Our target is a bacterial protein of the nuclear transport factor 2 family. The site we are looking at combines a helical face, carrying both charged and nonpolar side chains, with a strand near the end of the chain.

Here is the target: MTVLFDDRSDDELLLIFEPMMENCLAGSNEIDHARHVRDFTDRLRNIVTRENLESQCADYQPRLGRFGKREFVCLFRRESSVAVVWRQFFTNSEDEFVNQANFVLVDGRVLIDHCLVC

And here is our starting minibinder, 93 residues long: SLRELIARLLASTDEEEQRRLARELLRRVFGVEPTEQKVKMVVNFAAQLRREARAAIASGSASPEEARREAEELLEAFLLGGSWVIDRRPSSQ

The two are predicted to dock like this:
Amino acid sequence: MTVLFDDRSDDELLLIFEPMMENCLAGSNEIDHARHVRDFTDRLRNIVTRENLESQCADYQPRLGRFGKREFVCLFRRESSVAVVWRQFFTNSEDEFVNQANFVLVDGRVLIDHCLVC
Amino acid sequence: SLRELIARLLASTDEEEQRRLARELLRRVFGVEPTEQKVKMVVNFAAQLRREARAAIASGSASPEEARREAEELLEAFLLGGSWVIDRRPSSQ
């Protein structure tokens, strides 16, 4: 196993992270819990239950619609994690939201350990 | 403090008090007036944590103190590290 995130450029990291975030948001759009939490750490899965996802979707979808376009803004490298910030849009809002996620390496797998859209 | 509010919410048996505490927790964490749906989410999750704590005590897998601490830690993790969508626009009133 090679060095964690240090040997990869930002573009190489984004090639890994972008499909993971796309899948995560698609899971929320569809209210599909298994899809939504597919790449979550065990810690995050324990708190983002099916009931929690359903409740979040019931809260945001009537007001904001579905997650739409995402535009990369920046990433922050840590010893064992990378935080990524995107500009996030919803289908029924003109507002720009912040989509922030923290990616970690667990037993050689890249996983999502935190996600917040605000 | 956030920890004091969490402990009070988990100890509360009064539904109106639980809703008020959940609302205050959400205000402190996110800085906006929460929707009633988000308040309900916190109240329901706290109820789940209370049930799990009682089960752990009854089965002998945790002491009352251990179960309380675990529930408080999980509620804190839910609030601070969970996956949330927060609309920061001023609410209608």
């Amino acid at each position: 196993m090679t060095v964690l995130f240090d040997d990869r450029s930002d573009d190489e990291l984004l090639l890994i992270f972008e499909p993971m975030m796309e899948n995560c948001l698609a899971g929320s759009n569809e209210i599909d819990h298994a899809r939504h939490v597919r790449d979550f750490t065990d810690r995050l899965r324990n708190i983002v239950t099916r009931e929690n996802l359903e409740s979040q979707c019931a809260d945001y979808q009537p007001r904001l619609g579905r997650f739409g376009k995402r535009e990369f803004v920046c990433l922050f490298r840590r010893e064992s994690s990378v935080a990524v910030v995107w500009r996030q849009f919803f289908t029924n809002s003109e507002d720009e939201f912040v989509n922030q996620a923290n990616f970690v390496l667990v037993d050689g797998r890249v996983l999502i350990d935190h996600c917040l859209v605000c | 403090s956030l920890r004091e509010l969490i402990a009070r919410l988990l100890a509360s048996t009064d539904e109106e008090e639980q809703r008020r505490l959940a609302r205050e927790l959400l205000r402190r964490v996110f800085g906006v007036e929460p929707t009633e749906q988000k308040v309900k989410m916190v109240v329901n999750f706290a109820a789940q944590l209370r049930r799990e704590a009682r089960a752990a005590i009854a089965s002998g897998s945790a002491s009352p103190e251990e179960a309380r601490r675990e529930a408080e830690e999980l509620l804190e993790a839910f609030l601070l590290g969970g996956s949330w969508v927060i609309d920061r626009r001023p609410s209608s009133q």

Every structure and every change in binding I describe is computed, and none is an experimental measurement.

At the start, the binder's third helix lies against target Ser55, Gln56 and Asp59, and its fourth helix meets target Ile47. A short binder strand pairs with the backbone of target Val117, and the loop after it reaches target Arg63 and Asp95. Each round makes substitutions in the best design so far, which I call the incumbent.

## Round 1: K38L and F78M

What happens to predicted binding with K38L and F78M is that it goes up. In the binder's third helix, Lys38 forms a salt bridge with target Asp59 but sits near the positive Arg63; leucine touches Asp59 without bringing a charge. In the fourth helix, Met78 keeps the phenylalanine's contact with target Ile47 and gives up Asn52. Relief of repulsion may help, though we cannot credit either substitution alone. Both go forward in the new incumbent.

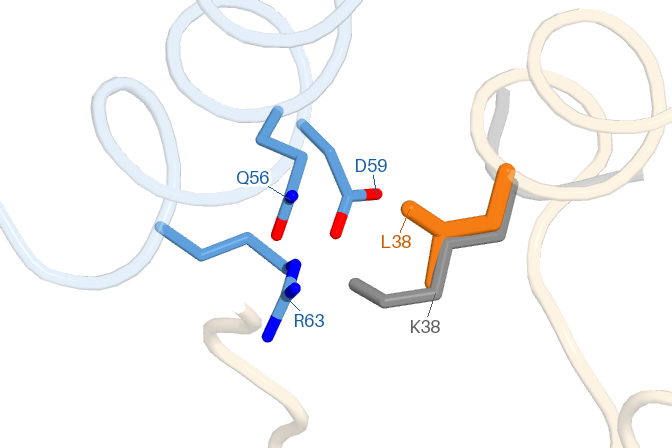
K38L, with the old side chain in gray, the new one in orange, and target Gln56, Asp59 and Arg63 in blue. Here and below, any dashes link polar atoms that lie close in one sampled model; only those that persist from model to model count as bonds in the text.

## Round 2: D87A

Engineered into the incumbent, D87A greatly loosens predicted binding. Asp87, in the loop after the binder's strand, forms a salt bridge with target Arg63, which alanine only grazes. Binder Arg88 and Arg89 lose contacts too, so the aspartate probably helps hold this whole loop in place.

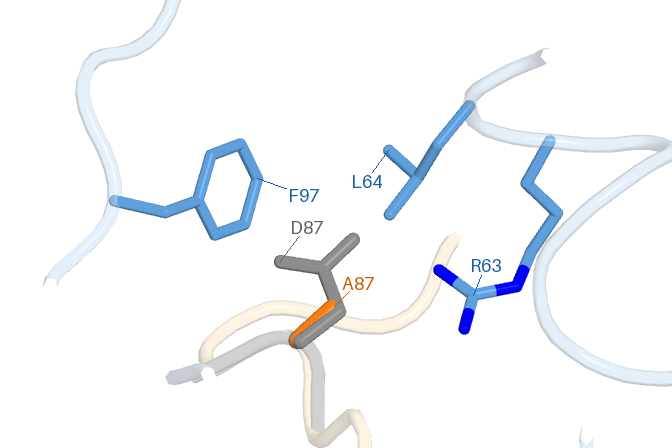
D87A beside target Arg63, Leu64 and Phe97.

## Round 3: G82F and R89Y

For G82F with R89Y, the computed call is far worse. Binder Gly82, just before the strand, makes a backbone hydrogen bond to target Cys115. Binder Arg89 forms a salt bridge with target Asp95, hydrogen-bonds to Ser93 and rests on Phe97. The variant cannot be placed reliably, so crowding at 82 and lost charge at 89 remain guesses.

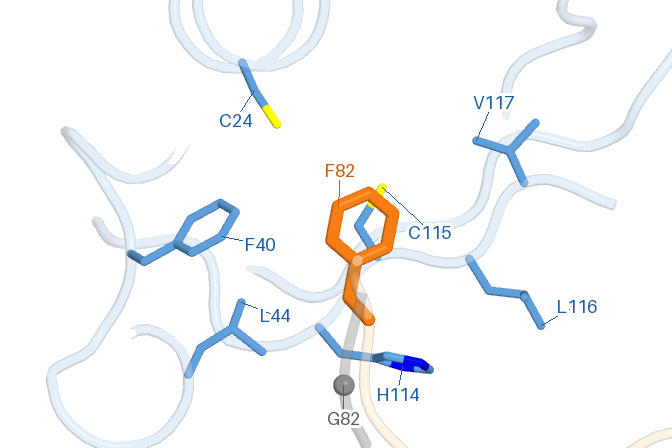
G82F laid onto the earlier design's pose, near target Phe40, Leu44, His114 and Cys115.

## Round 4: I86W

Once I86W is in the sequence, affinity is expected to be much lower. Binder Ile86 pairs backbone to backbone with target Val117, and with tryptophan there, no dependable arrangement emerges. Isoleucine's branched side chain favors strands, and a large indole may suit this position poorly.

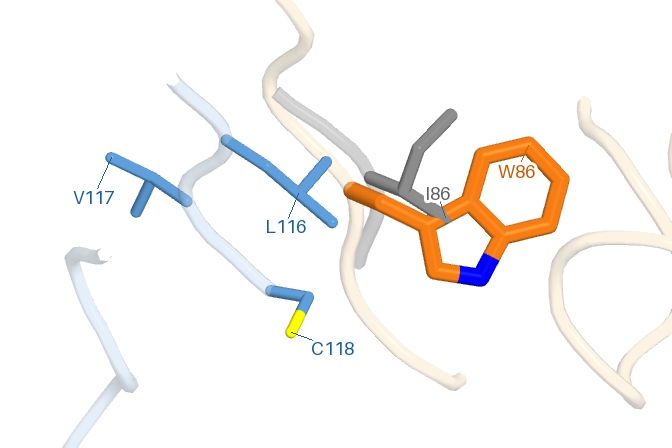
I86W alongside target Leu116, Val117 and Cys118.

## Round 5: M41H

The way I read the prediction, M41H is a loss for binding. Met41, on the binder's third helix, lies across target Asn52, Ser55 and Gln56. Histidine adds a hydrogen bond to Asn52 but loses Gln56, suggesting that a flexible nonpolar chain fits this surface better than a polar ring.

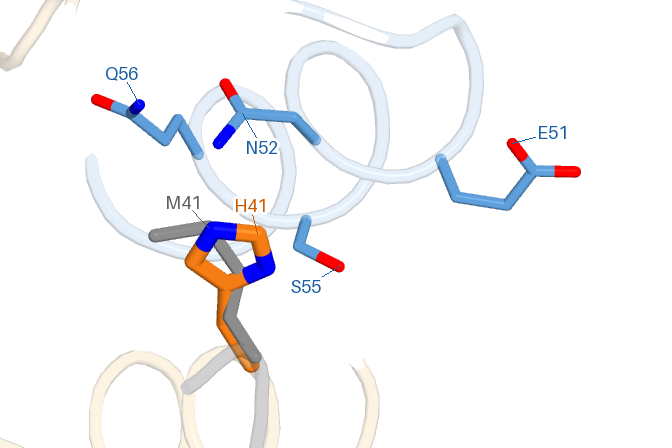
M41H with target Glu51, Asn52, Ser55 and Gln56.

## Round 6: Q37K

The Q37K variant, set against the incumbent, is predicted to be a weaker binder. Both glutamine and lysine at this third-helix position touch target Ala58 and Asp59, and the new charge finds no salt bridge. Farther away, binder Arg89 loses contacts with target Ser93, Asp95 and Phe97. The local contacts do not explain the result.

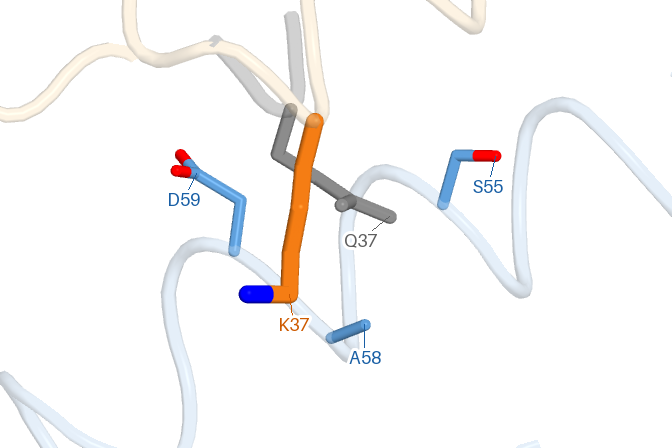
Q37K facing target Ser55, Ala58 and Asp59.

## Round 7: A77R and R89N

With A77R and R89N, modelled binding goes down sharply. Ala77, on the binder's fourth helix, only brushes target Arg43 and Ile47. Arginine there could repel Arg43, while asparagine at binder position 89 removes the charge that pairs with target Asp95. Either could matter, but the variant's placement is too uncertain to tell.

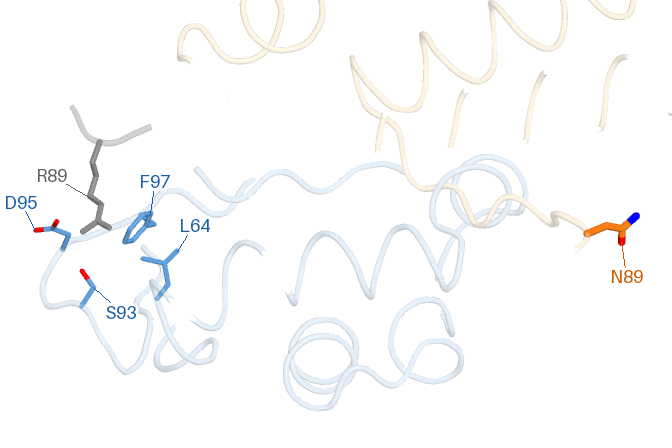
R89N superimposed on the earlier design's pose, with target Leu64, Ser93, Asp95 and Phe97.

## Round 8: L38R

Built into the incumbent, L38R loosens computed binding. Where binder Leu38 simply leans on target Asp59, arginine restores a salt bridge, along with the closeness to target Arg63 that the original lysine had. Some contacts shift elsewhere too. I infer that a positive charge here costs more than its salt bridge earns.

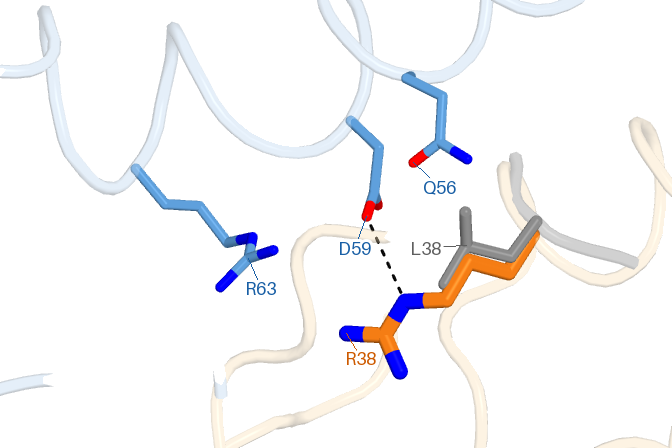
L38R near target Gln56, Asp59 and Arg63.

## Round 9: G82H and I86W

The predicted verdict on G82H with I86W is far worse. The original binder residues make backbone hydrogen bonds to target Cys115 and Val117, and the variant has no trustworthy bound structure. Since I86W is already damaging alone, we learn little about the histidine.

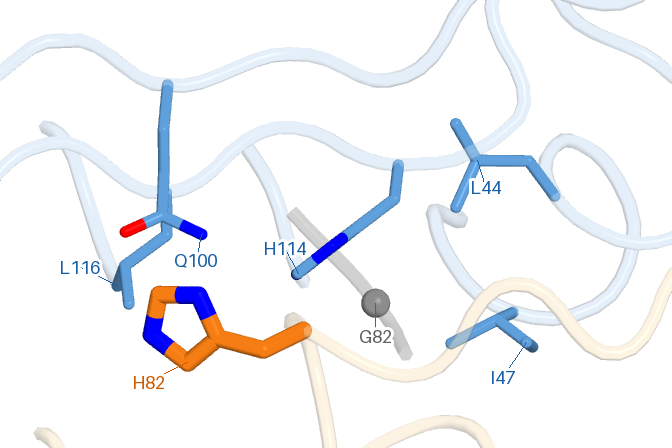
G82H laid onto the earlier design's pose, among target Leu44, Ile47, Gln100, His114 and Leu116.

## Round 10: M41Y

With M41Y in place, expected affinity is much lower. Like histidine, tyrosine hydrogen-bonds to target Asn52 and touches Ser55, but loses the methionine's contact with Gln56. Both rings make the same trade and the larger fares worse, which points toward a problem of shape.

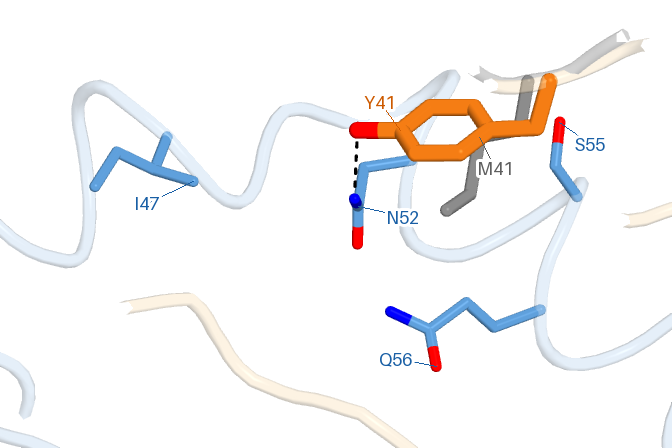
M41Y with target Ile47, Asn52, Ser55 and Gln56.

## Round 11: D87Y and R89Q

As I see the prediction, D87Y with R89Q is a loss for binding. Binder Tyr87 hydrogen-bonds to target Arg63 and spreads over Leu64, Phe97 and Cys118, while binder Gln89 touches only Arg63. The loop's salt bridges to target Arg63 and Asp95 are gone, and the added aromatic contact apparently does not make up for them.

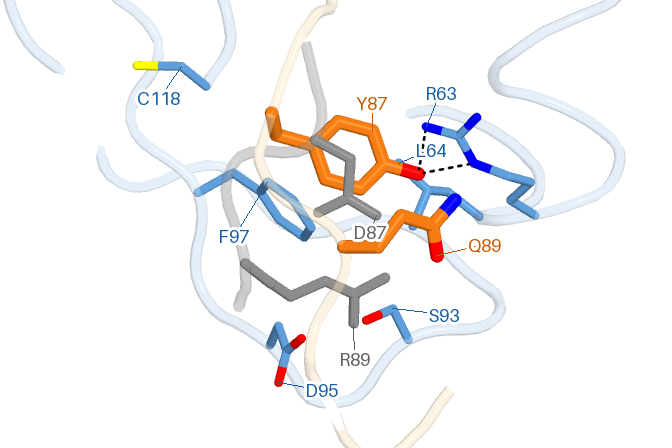
D87Y and R89Q amid target Arg63, Leu64, Ser93, Asp95, Phe97 and Cys118.

## Round 12: Q37N and I86A

Set against the incumbent, the variant with Q37N and I86A is a far weaker binder in the model. Binder Gln37 normally meets target Ala58 and Asp59, and Ile86 pairs with target Val117. Asparagine has less reach and alanine less preference for strands, but without a credible complex I cannot separate these explanations.

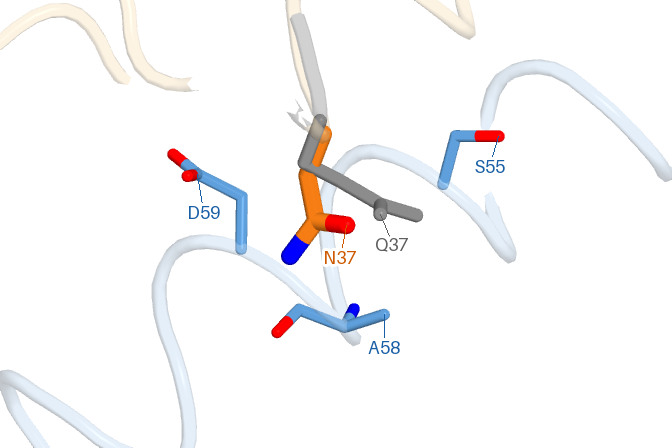
Q37N beside target Ser55, Ala58 and Asp59.

## Round 13: M78F and D87F

What happens with M78F and D87F is that predicted binding drops steeply, and the binder's position becomes uncertain. M78F restores the starting residue next to target Ile47, while D87F removes the acid that pairs with target Arg63. Round 2 makes me suspect the lost acid, although this pair does not isolate it.

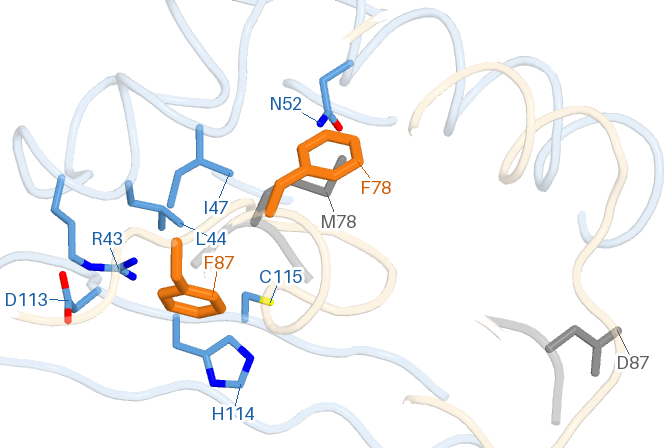
D87F and M78F overlaid on the earlier design's pose, with target residues including Arg43, Ile47, Asn52 and His114.

## Round 14: M41L and R88W

Introduced into the incumbent, M41L and R88W loosen modelled binding. Binder Leu41 keeps the methionine's contacts with target Asn52, Ser55 and Gln56. In the loop, Trp88 gives up the arginine's contact with target Cys118 and finds no lasting partner, while neighboring Arg89 loses its hydrogen bond to target Ser93. The loop looks the likelier cause, but leucine is not cleared.

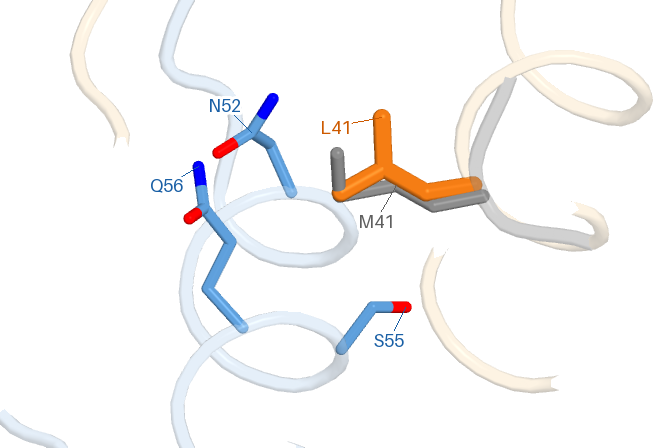
M41L against target Asn52, Ser55 and Gln56.

## Round 15: G82N and S83I

For G82N with S83I, the model's call is far worse. At the entrance to the binder's strand, Gly82 and Ser83 use their backbones to hydrogen-bond with target Cys115 and Gln56, respectively. Larger side chains may prevent that close approach, though there is no reliable structure to confirm it.

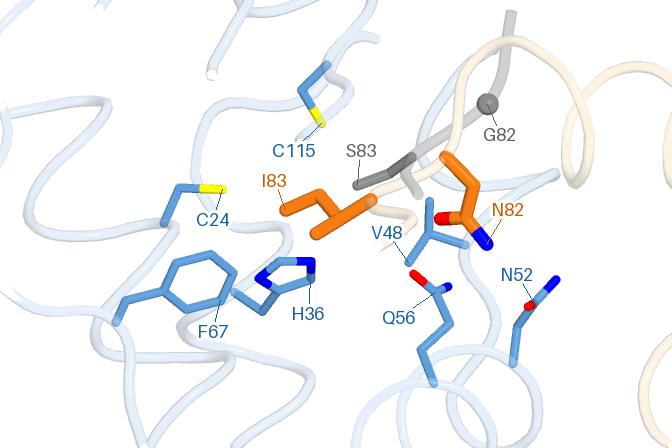
S83I and G82N with target residues including Val48, Asn52, Gln56 and Cys115.

## Round 16: A77D

Once A77D is in the sequence, predicted affinity is higher. Where alanine hardly reaches target Arg43 and Ile47, binder Asp77 settles against both and forms a salt bridge with Arg43. No contacts are lost elsewhere, so the matching charge is a plausible explanation. A77D joins K38L and F78M in the new incumbent.

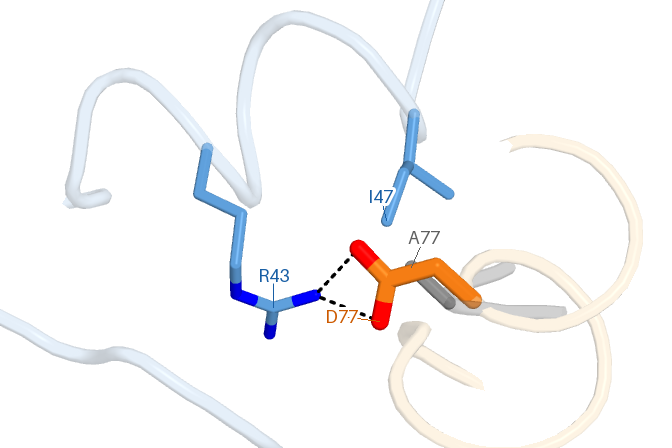
A77D next to target Arg43 and Ile47.

## Round 17: I86W

The way I read the model, I86W in this new background is a large loss for binding. Binder Trp86 keeps the backbone pairing with target Val117. However, binder Arg88 leaves target Cys118, and Arg89 loses contacts with target Ser93 and Asp95. The bulk seems to disturb the loop that follows the strand.

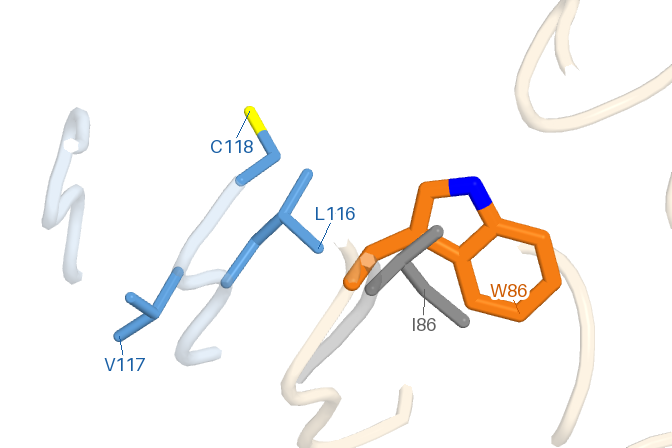
I86W with target Leu116, Val117 and Cys118.

## Round 18: I86F

The I86F variant, compared with the incumbent, is predicted to be a much weaker binder. The backbone bond to target Val117 survives, and binder Val85 gains contact with target Phe90, but the same loop contacts disappear as with tryptophan. It appears that even a smaller aromatic ring is hard to accommodate here.

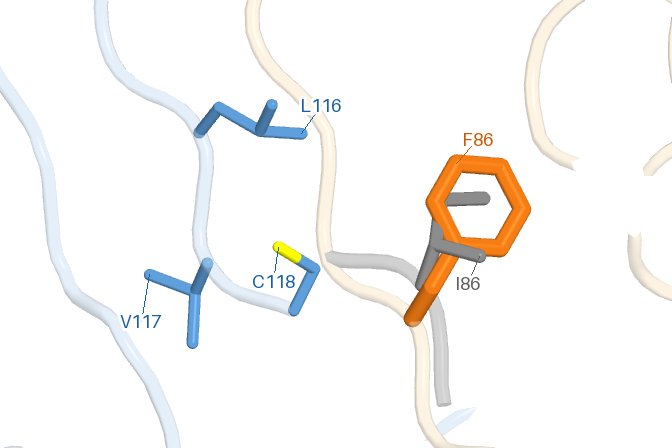
I86F alongside target Leu116, Val117 and Cys118.

## Round 19: T35V and D87Y

With T35V and D87Y, computed binding goes a long way down. Thr35, in the loop before the binder's third helix, hydrogen-bonds to target Asp59, and valine lacks its hydroxyl. Tyrosine at 87 cannot keep the salt bridge to target Arg63. Both losses may contribute, but the variant's contacts cannot be modelled with any certainty.

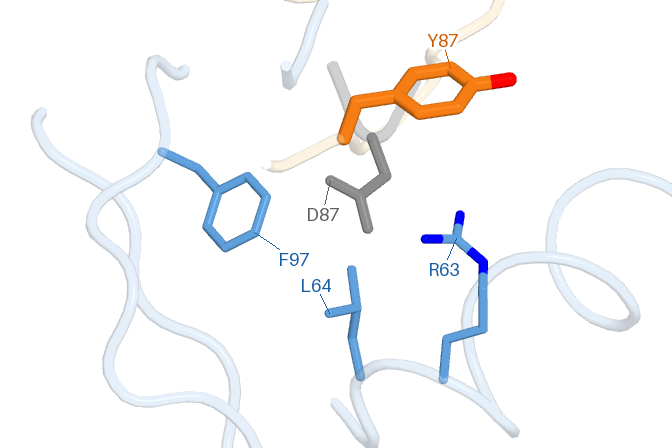
D87Y near target Arg63, Leu64 and Phe97.

## The design and its lessons

The best design overall comes from round 16 and carries K38L, F78M and A77D. It is predicted to bind far better than the start, with a confidently modelled interface.

Here is its sequence: SLRELIARLLASTDEEEQRRLARELLRRVFGVEPTEQLVKMVVNFAAQLRREARAAIASGSASPEEARREAEELLEDMLLGGSWVIDRRPSSQ

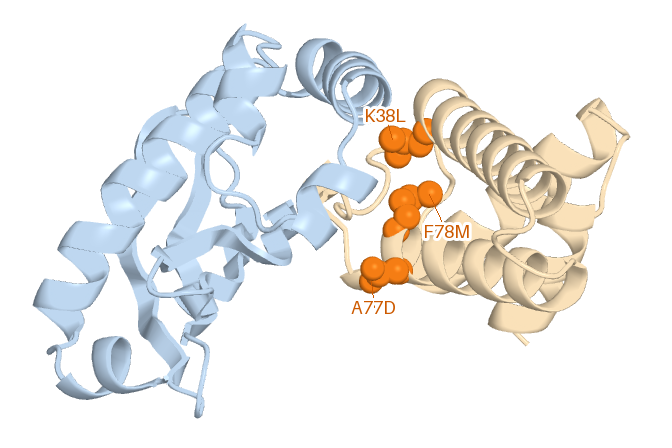
The whole final complex, with the target in pale blue, the binder in pale orange, and the side chains changed by K38L, A77D and F78M as orange spheres.

So what does this target want? On the binder's helices, the predictions favor an acid at 77 facing target Arg43, an uncharged leucine at 38 near target Asp59 and Arg63, and a flexible methionine at 41 across target Asn52, Ser55 and Gln56. Binder Met78 covers target Ile47, though its own benefit is never isolated. Binder Thr35 and Gln37 stay against target Asp59, and binder Asn44 hydrogen-bonds to target Glu51.

Along the strand, they favor keeping the backbone pairing of binder Trp84 and Ile86 with the target's Cys115 to Val117 stretch. In the loop beyond, they favor matched charges: binder Asp87 with target Arg63, and binder Arg89 with target Asp95.

They argue against positive charges at binder positions 37 and 38, aromatic rings at 41 and 86, and removing the acid at 87. Keeping Gly82 and Arg89 looks prudent, although both are only ever changed alongside something else. Above all, judge a new hydrogen bond or salt bridge by its surroundings, because in these predictions it can come with a repulsion or a lost contact that appears to cost more.